Student: Our target is a bacterial cupin. The site is mostly beta sheet, with hydrophobic side chains set among polar and charged ones. How does a small protein cover the greasy parts while satisfying the polar groups?

The target sequence is: MSGQLGAFRNEYLVTTLRFTESWAGWEQHPQGEEIVCLLSGHVTLIQERDGSEVRTELTRTGEFAVNPLGTWHTADVHCESLVLFITAGEGTQTRPR

The starting 63-residue minibinder is: PPPPEENGRVEMEIFIVLKNSPEVLKEIKEGLKEFAKTGEKASDEEKIKNIAEMVLEIFKEFQ

Predicted complex (target, then binder):
Amino acid sequence: MSGQLGAFRNEYLVTTLRFTESWAGWEQHPQGEEIVCLLSGHVTLIQERDGSEVRTELTRTGEFAVNPLGTWHTADVHCESLVLFITAGEGTQTRPR
Amino acid sequence: PPPPEENGRVEMEIFIVLKNSPEVLKEIKEGLKEFAKTGEKASDEEKIKNIAEMVLEIFKEFQ
């Protein structure tokens, strides 16, 4: 996904993905904020903000959080979860968790 | 978002490209708030369909 996201200049990509396991890595999107919206399941979004971790529990359909511009984030996935992303994908970077 | 794991299910992906604008993003956030009011009981397939319809309507508005 990260390489694919880099091909969408000046655009938001709307995707849905199903996860069964916590993420193995961190991502950050340098060209815009990202919406992360739970459709089913249970996910904890984890963001690095001001030198500390901010955790947001997503437990209800339609509940969403925002990854601010350039914010490193990852997720813990607690059960099979369907998640909607609206992403400014140009220049997306990743690193191991 | 990271790619699906090898053992993940194949899901219908919404693959819509929108103009990068604050107005479009604001409309999406408002649409999600409305979606949250009635979406919990729907199946995953219905949720995906409803999201696609909402996004498409926003896209038409900004044509």
């Amino acid at each position: 996904m990260s390489g694919q996201l880099g091909a969408f200049r000046n655009e938001y990509l709307v995707t849905t993905l199903r996860f069964t396991e916590s993420w193995a890595g961190w991502e950050q999107h340098p060209q815009g904020e990202e919406i992360v919206c739970l459709l089913s399941g249970h996910v904890t979004l984890i963001q690095e903000r001001d030198g500390s971790e901010v955790r947001t529990e997503l437990t209800r359909t339609g509940e969403f959080a925002v990854n601010p511009l350039g914010t490193w984030h990852t997720a813990d996935v607690h059960c099979e979860s369907l998640v909607l992303f609206i992403t400014a994908g140009e220049g997306t970077q990743t690193r191991p968790r | 978002p990271p790619p699906p794991e090898e053992n993940g299910r194949v899901e219908m992906e919404i693959f819509i490209v929108l103009k990068n604008s604050p107005e479009v993003l604001k409309e999406i956030k408002e649409g999600l708030k409305e979606f949250a009011k009635t979406g919990e009981k729907a199946s995953d397939e219905e949720k995906i369909k409803n999201i696609a319809e909402m996004v498409l309507e926003i896209f038409k508005e900004f044509q």

Tutor: We can explore that by comparing each variant with the current lead, the best design so far. All the structures and binding effects here come from computation, not measurement. Substitutions are always in the binder, and the residues they touch belong to the target.

Student: What about proline 2 to phenylalanine with proline 4 to alanine? Pro2 rests against target Phe19 and Trp23, while Pro4 has no lasting contact.

Tutor: Predicted binding is essentially unchanged, so the starting design stays. Phe2 trades those aromatic contacts for a backbone hydrogen bond to Glu27, perhaps an even exchange, and Ala4 only grazes Phe19.

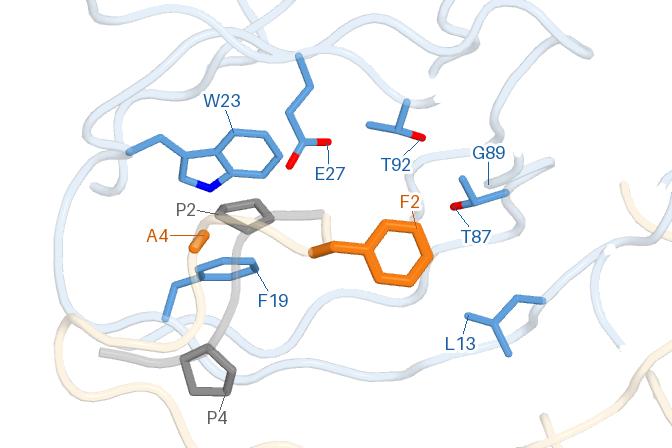
Proline 2 to phenylalanine and proline 4 to alanine near target Phe19, Trp23 and Glu27, with old side chains gray, new ones orange and target residues blue. Here and below, any dashes link polar atoms that lie close in one sampled model; the text follows the consensus of the predictions, so the two can differ.

Student: And proline 4 to alanine alone?

Tutor: It is predicted to be tolerated, without gain. Alanine finds no steady partner either, which probably explains why.

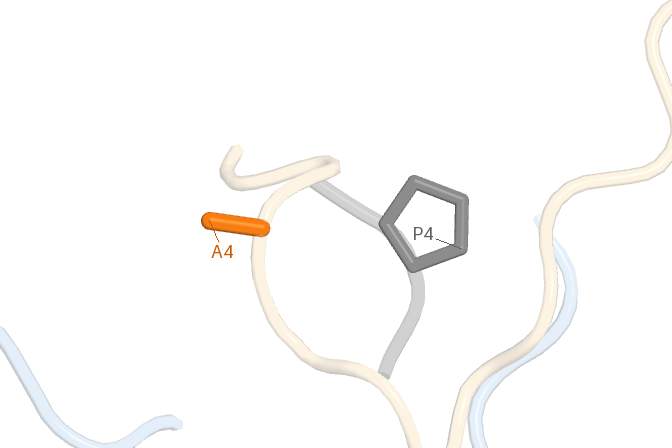
Proline 4 to alanine, with the old binder overlaid on the new pose and no target residue nearby.

Student: Glu13, in the binder's strand, just brushes target Thr16. What does glutamate 13 to tyrosine do?

Tutor: The variant ranks level with the current lead. Tyr13 pairs its backbone with that of Thr16, but binder Asn20 loses touch with Glu11, and binder Val55 with Val14, possibly offsetting this.

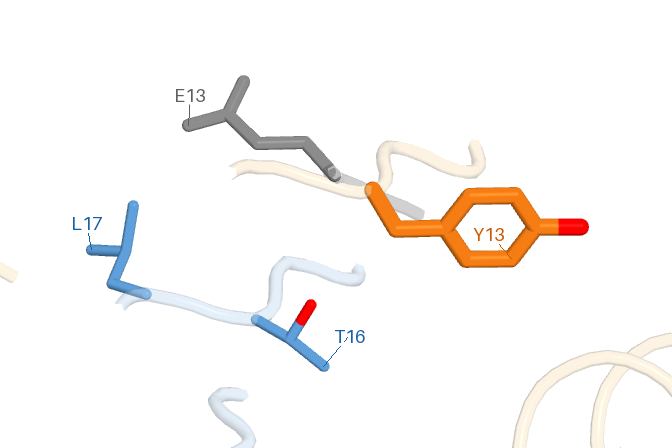
Glutamate 13 to tyrosine beside target Thr16 and Leu17.

Student: How about proline 3 to serine, at a loop position without a steady contact?

Tutor: Predicted binding hardly moves. Serine stays unengaged too.

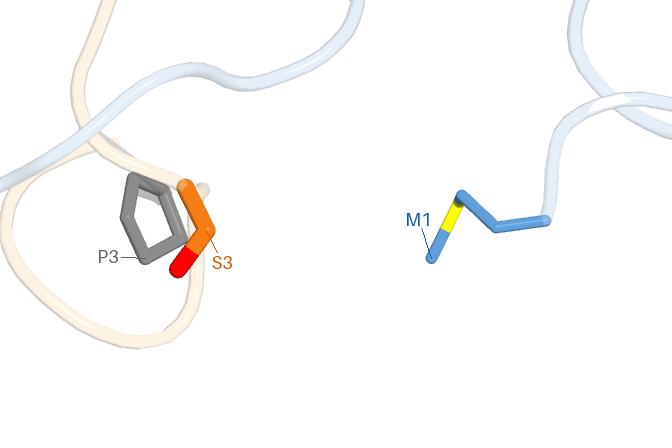
Proline 3 to serine near target Met1.

Student: Suppose we combine phenylalanine 15 to methionine, leucine 18 to isoleucine and lysine 47 to arginine. Phe15 touches target Phe8 and Leu13, Leu18 pairs with the Tyr12 backbone, and Lys47 hydrogen-bonds to Thr61 and the Leu39 backbone.

Tutor: The set is computed to be neutral and is not kept. Met15 retains only Leu13, Ile18 adds packing against Tyr12 and Val14, and Arg47 preserves lysine's hydrogen bonds. Binder Glu40 loses its bonds to Thr61, so gains and losses may cancel.

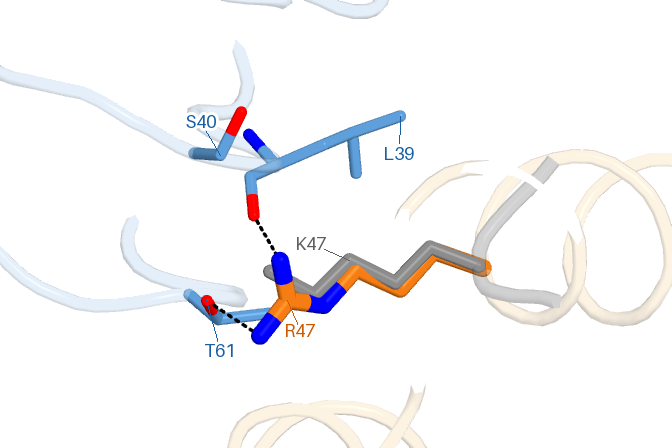
Lysine 47 to arginine beside target Leu39, Ser40 and Thr61.

Student: What about proline 2 to alanine, removing the ring that meets Phe19 and Trp23?

Tutor: It comes out even in the prediction. Ala2 makes a backbone hydrogen bond to Glu27, and binder Pro3 takes over Trp23, suggesting an adaptable tail.

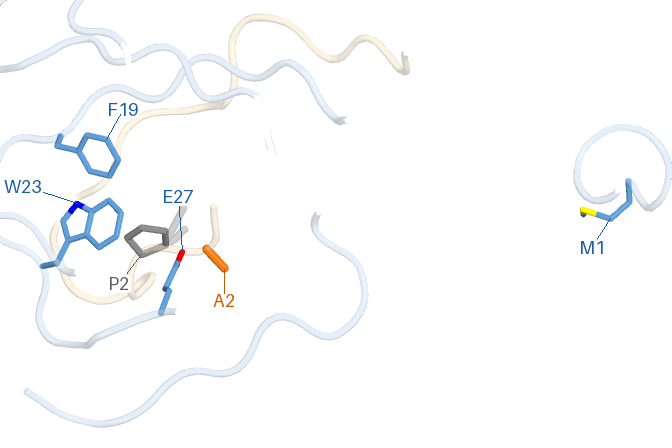
Proline 2 to alanine near target Phe19, Trp23 and Glu27.

Student: And lysine 19 to proline with isoleucine 51 to valine? Lys19, in a loop, skims target Asn10 and Tyr12, while Ile51, in the second helix, sits against Leu84.

Tutor: Predicted binding is improved, and this becomes the current lead. Both new residues keep much the same contacts. Elsewhere, binder Val10 reaches Phe19, binder Glu13 pairs with the Thr16 backbone, and binder Glu40 meets Arg60. Proline may stiffen the loop after the strand, but neither substitution can be credited alone.

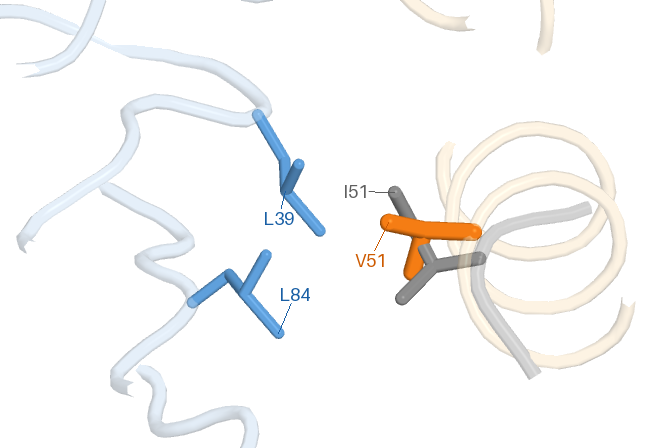
Isoleucine 51 to valine beside target Leu39 and Leu84.

Student: Consider glutamate 11 to aspartate, glutamate 13 to glutamine and glutamate 40 to leucine. Binder Glu11 pairs with the Arg18 backbone, Glu13 pairs with Thr16 and forms a salt bridge to Arg18, and Glu40 touches Arg60 and hydrogen-bonds to Thr61.

Tutor: These are predicted to be tolerated, but the current lead stays. The backbone pairing survives, Gln13 swaps the salt bridge for a hydrogen bond to Thr16, and Leu40 scarcely reaches Thr61. Added packing by binder Lys33 and Lys47 may compensate.

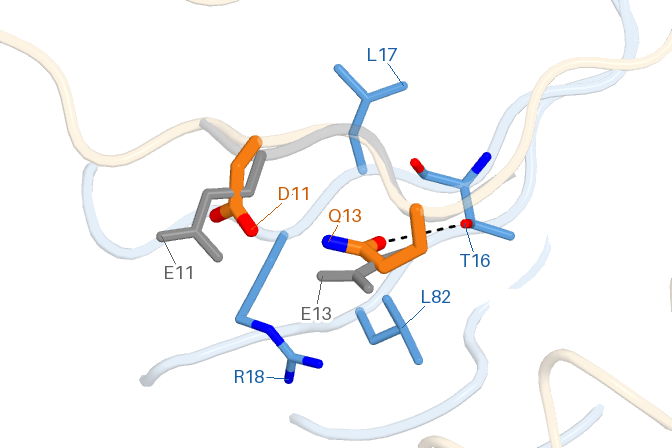
Glutamate 13 to glutamine and glutamate 11 to aspartate near target Thr16, Arg18 and Leu82.

Student: What of leucine 18 to isoleucine, glutamate 40 to glutamine and valine 55 to arginine? Leu18 contacts target Tyr12 and Val14, Glu40 contacts Arg60 and Thr61, and Val55, in the second helix, leans on Val14.

Tutor: That variant comes out far behind in the prediction. Ile18 and Gln40 still hold Tyr12 and Thr61, but Arg55 has no stable partner. A long, charged side chain at a hydrophobic contact is the likeliest cause, though it is not isolated here.

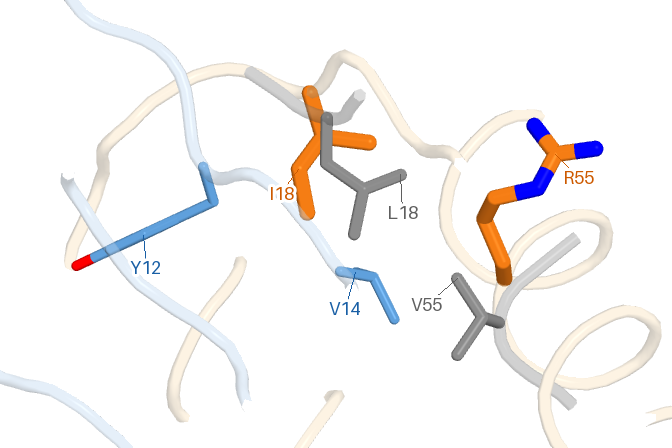
Leucine 18 to isoleucine and valine 55 to arginine near target Tyr12 and Val14.

Student: Loop residue Asn20 lies against target Asn10, Glu11 and Tyr12, hydrogen-bonding to Tyr12 and the Asn10 backbone. What happens with asparagine 20 to leucine?

Tutor: It is computed to be favorable and is carried forward. Leu20 gives up the Tyr12 hydrogen bond, keeps the other contacts and extends to Ala88. Nonpolar packing seems worth more here than a polar bond for which water can compete.

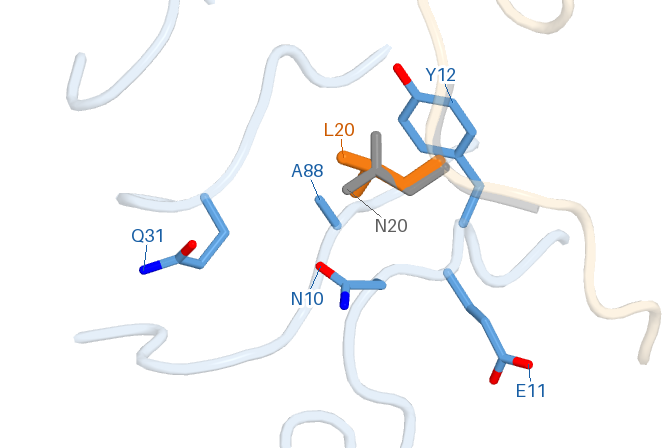
Asparagine 20 to leucine among target Asn10, Glu11, Tyr12 and Ala88.

Student: Then take leucine 20 to alanine, lysine 29 to histidine and alanine 36 to tyrosine. Leu20 has those contacts, and in the first helix Lys29 forms a salt bridge to target Glu33 while Ala36 touches Gly62.

Tutor: Predicted binding is reduced. Ala20 cannot reach Ala88, and His29 lacks the salt bridge. Tyr36 hydrogen-bonds to Arg60, but binder Leu25 and Ile28 come off Ile35. Any of these losses could contribute.

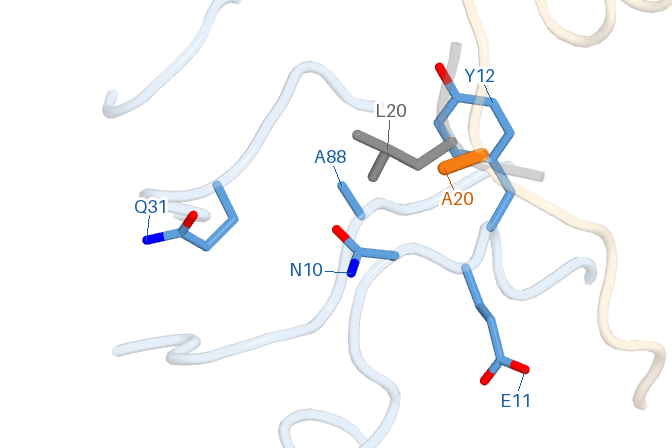
Leucine 20 to alanine near target Asn10, Tyr12 and Ala88.

Student: How do glutamate 13 to glutamine, phenylalanine 15 to leucine and lysine 29 to arginine fare? Glu13 bonds to target Thr16, Phe15 touches Phe8 and Leu13, and Lys29 lies across Ile35 and Phe64 while pairing with Glu33.

Tutor: The variant ranks higher and becomes the current lead. Gln13 now touches Leu13, Leu15 touches target Glu11, and Arg29 keeps lysine's partners. Binder Lys47 also regains packing against Leu39. Arginine's broad charged group may suit Glu33, but the gain belongs to the whole set.

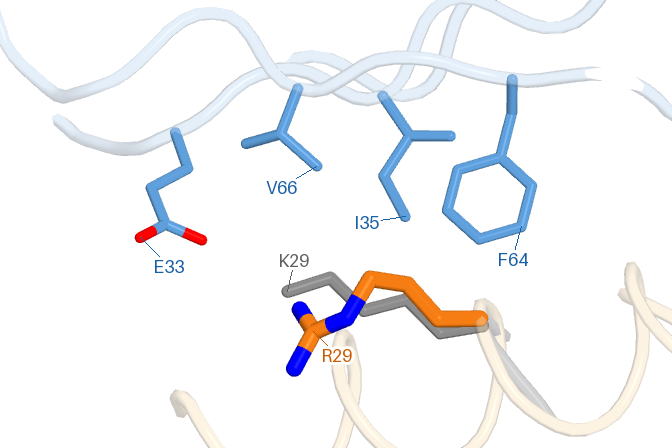
Lysine 29 to arginine beside target Glu33, Ile35 and Phe64.

Student: What about arginine 9 to asparagine? Binder Arg9 pairs its backbone with target Arg18.

Tutor: Predicted binding is about the same, so arginine stays. Asn9 pairs with Thr20 instead and touches Glu21, apparently an equivalent arrangement.

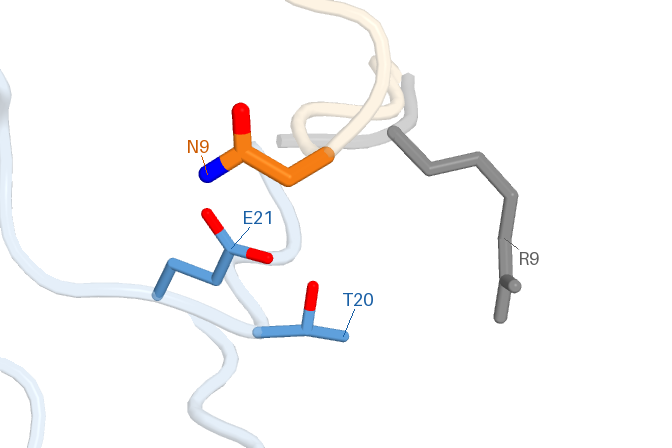
Arginine 9 to asparagine near target Thr20 and Glu21, with the old binder overlaid on the new pose.

Student: And leucine 20 to alanine with leucine 25 to asparagine? Leu20 touches target Tyr12 and Ala88, and Leu25, in the first helix, touches Tyr12, Glu33 and Ile35.

Tutor: The pair is computed to be unfavorable. Ala20 bonds to the Asn10 backbone and Asn25 to Tyr12 and Glu33, but they lose Ala88 and Ile35, respectively. The new hydrogen bonds seem not to repay the lost hydrophobic contact.

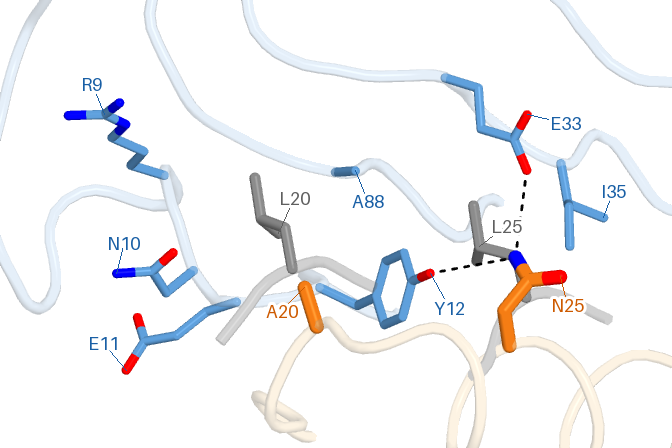
Leucine 20 to alanine and leucine 25 to asparagine near target Tyr12, Glu33, Ile35 and Ala88.

Student: What follows from glycine 8 to tyrosine, arginine 9 to glutamate and glutamine 13 to threonine? Gly8 lightly touches target Leu17 through Phe19, Arg9 pairs with Arg18, and Gln13 meets Leu13.

Tutor: The prediction is a near tie, and the current lead stands. Tyr8 lies against Leu17 and Phe19, Glu9 keeps the backbone pairing, and Thr13 hydrogen-bonds to Thr15. The contacts do not explain why nothing is gained.

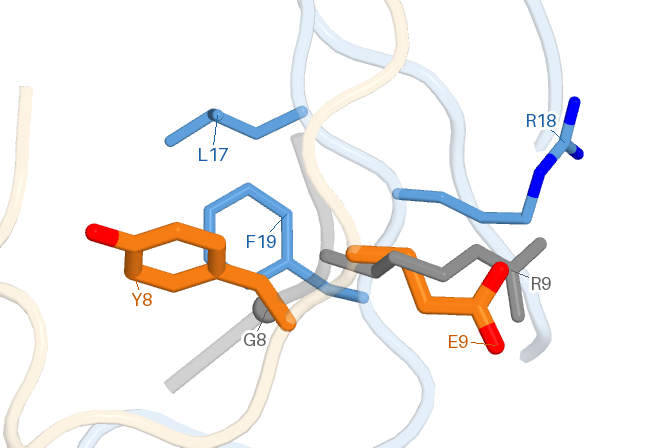
Arginine 9 to glutamate and glycine 8 to tyrosine beside target Leu17, Arg18 and Phe19.

Student: How about leucine 18 to isoleucine with phenylalanine 59 to tyrosine? Leu18 now pairs with target Asn10 and touches Tyr12, and Phe59, in the second helix, covers Tyr12 and Val14.

Tutor: Together they are predicted to be tolerated, no more. Tyr59 leaves the interface, while Ile18 pairs with Tyr12 and nestles against it and Val14, perhaps filling in.

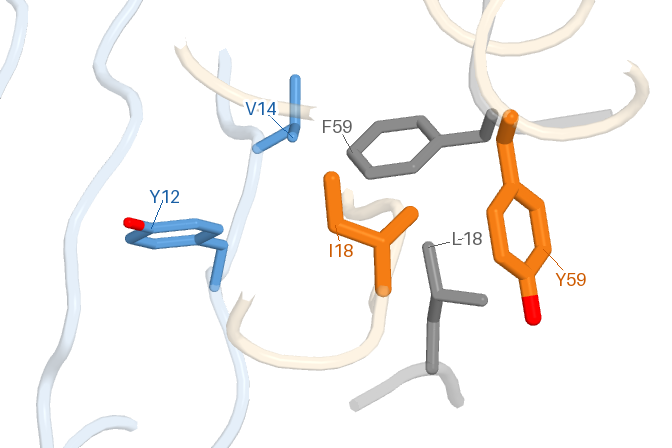
Leucine 18 to isoleucine and phenylalanine 59 to tyrosine near target Tyr12 and Val14, with the old binder overlaid on the new pose.

Student: And proline 2 to leucine, where Pro2 now touches target Phe19, Trp23 and Glu27?

Tutor: It ranks alongside the current lead and is not adopted. Leu2 moves to Thr92, again suggesting that the tail has several comparable placements.

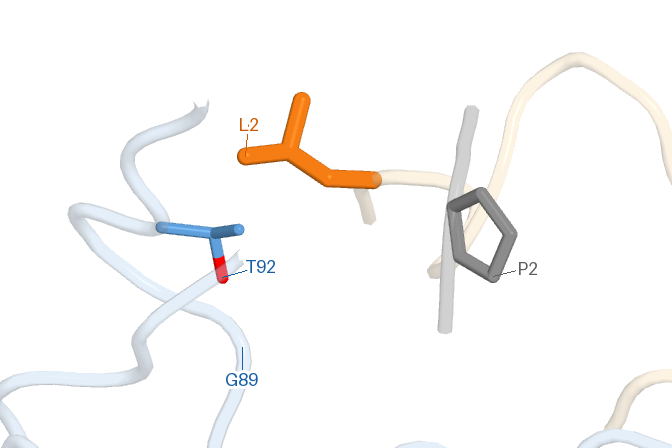
Proline 2 to leucine near target Gly89 and Thr92, with the old binder overlaid on the new pose.

Student: Which design is best overall?

Tutor: The one carrying Gln13, Leu15, Pro19, Leu20, Arg29 and Val51. It ranks far higher than the start, and its interface is predicted with confidence.

Its sequence is: PPPPEENGRVEMQILIVLPLSPEVLKEIREGLKEFAKTGEKASDEEKIKNVAEMVLEIFKEFQ

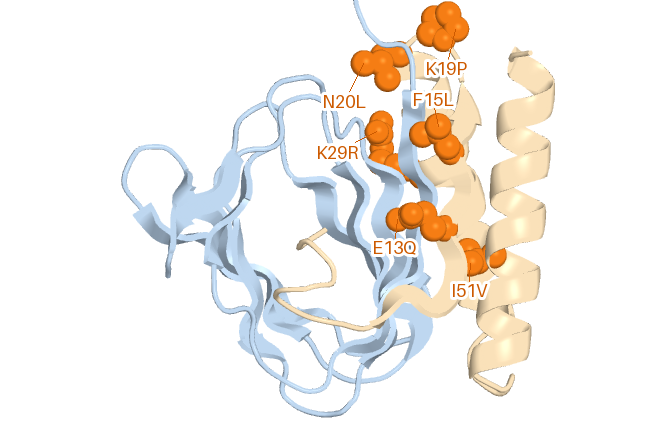
The whole final complex, with the target pale blue, the binder pale orange and side chains that differ from the start as orange spheres.

Student: So what does this target want from a binder?

Tutor: The predictions favor a strand and loop, binder positions 9 to 18, whose backbone pairs with target Asn10 through Arg18. Several side chains there can vary, as can positions 2 to 4 in the tail.

They also favor hydrophobic cover for the sheet. Binder Leu20 against target Tyr12 and Ala88 is the clearest case, being the only gain from a single substitution. Binder Leu25, Ile28, Leu32 and Phe35 cover target Ile35, Cys37, Leu39 and Phe64, while binder Ile48, Val51 and Val55 cover target Leu82, Leu84 and Val14. Several of these are never varied, so their role rests on the modelled structure.

Around them, the predictions favor matched polar groups: a long, positive side chain at binder position 29 for target Glu33, an acid at 44 for target Arg18, and lysine or arginine at 47 for target Thr61 and the Leu39 backbone.

They disfavor variants that put arginine at 55, or that shrink Leu20 while either making 25 polar or placing histidine at 29 and tyrosine at 36. Those warnings come from combined substitutions, but each suggests preserving the hydrophobic contacts.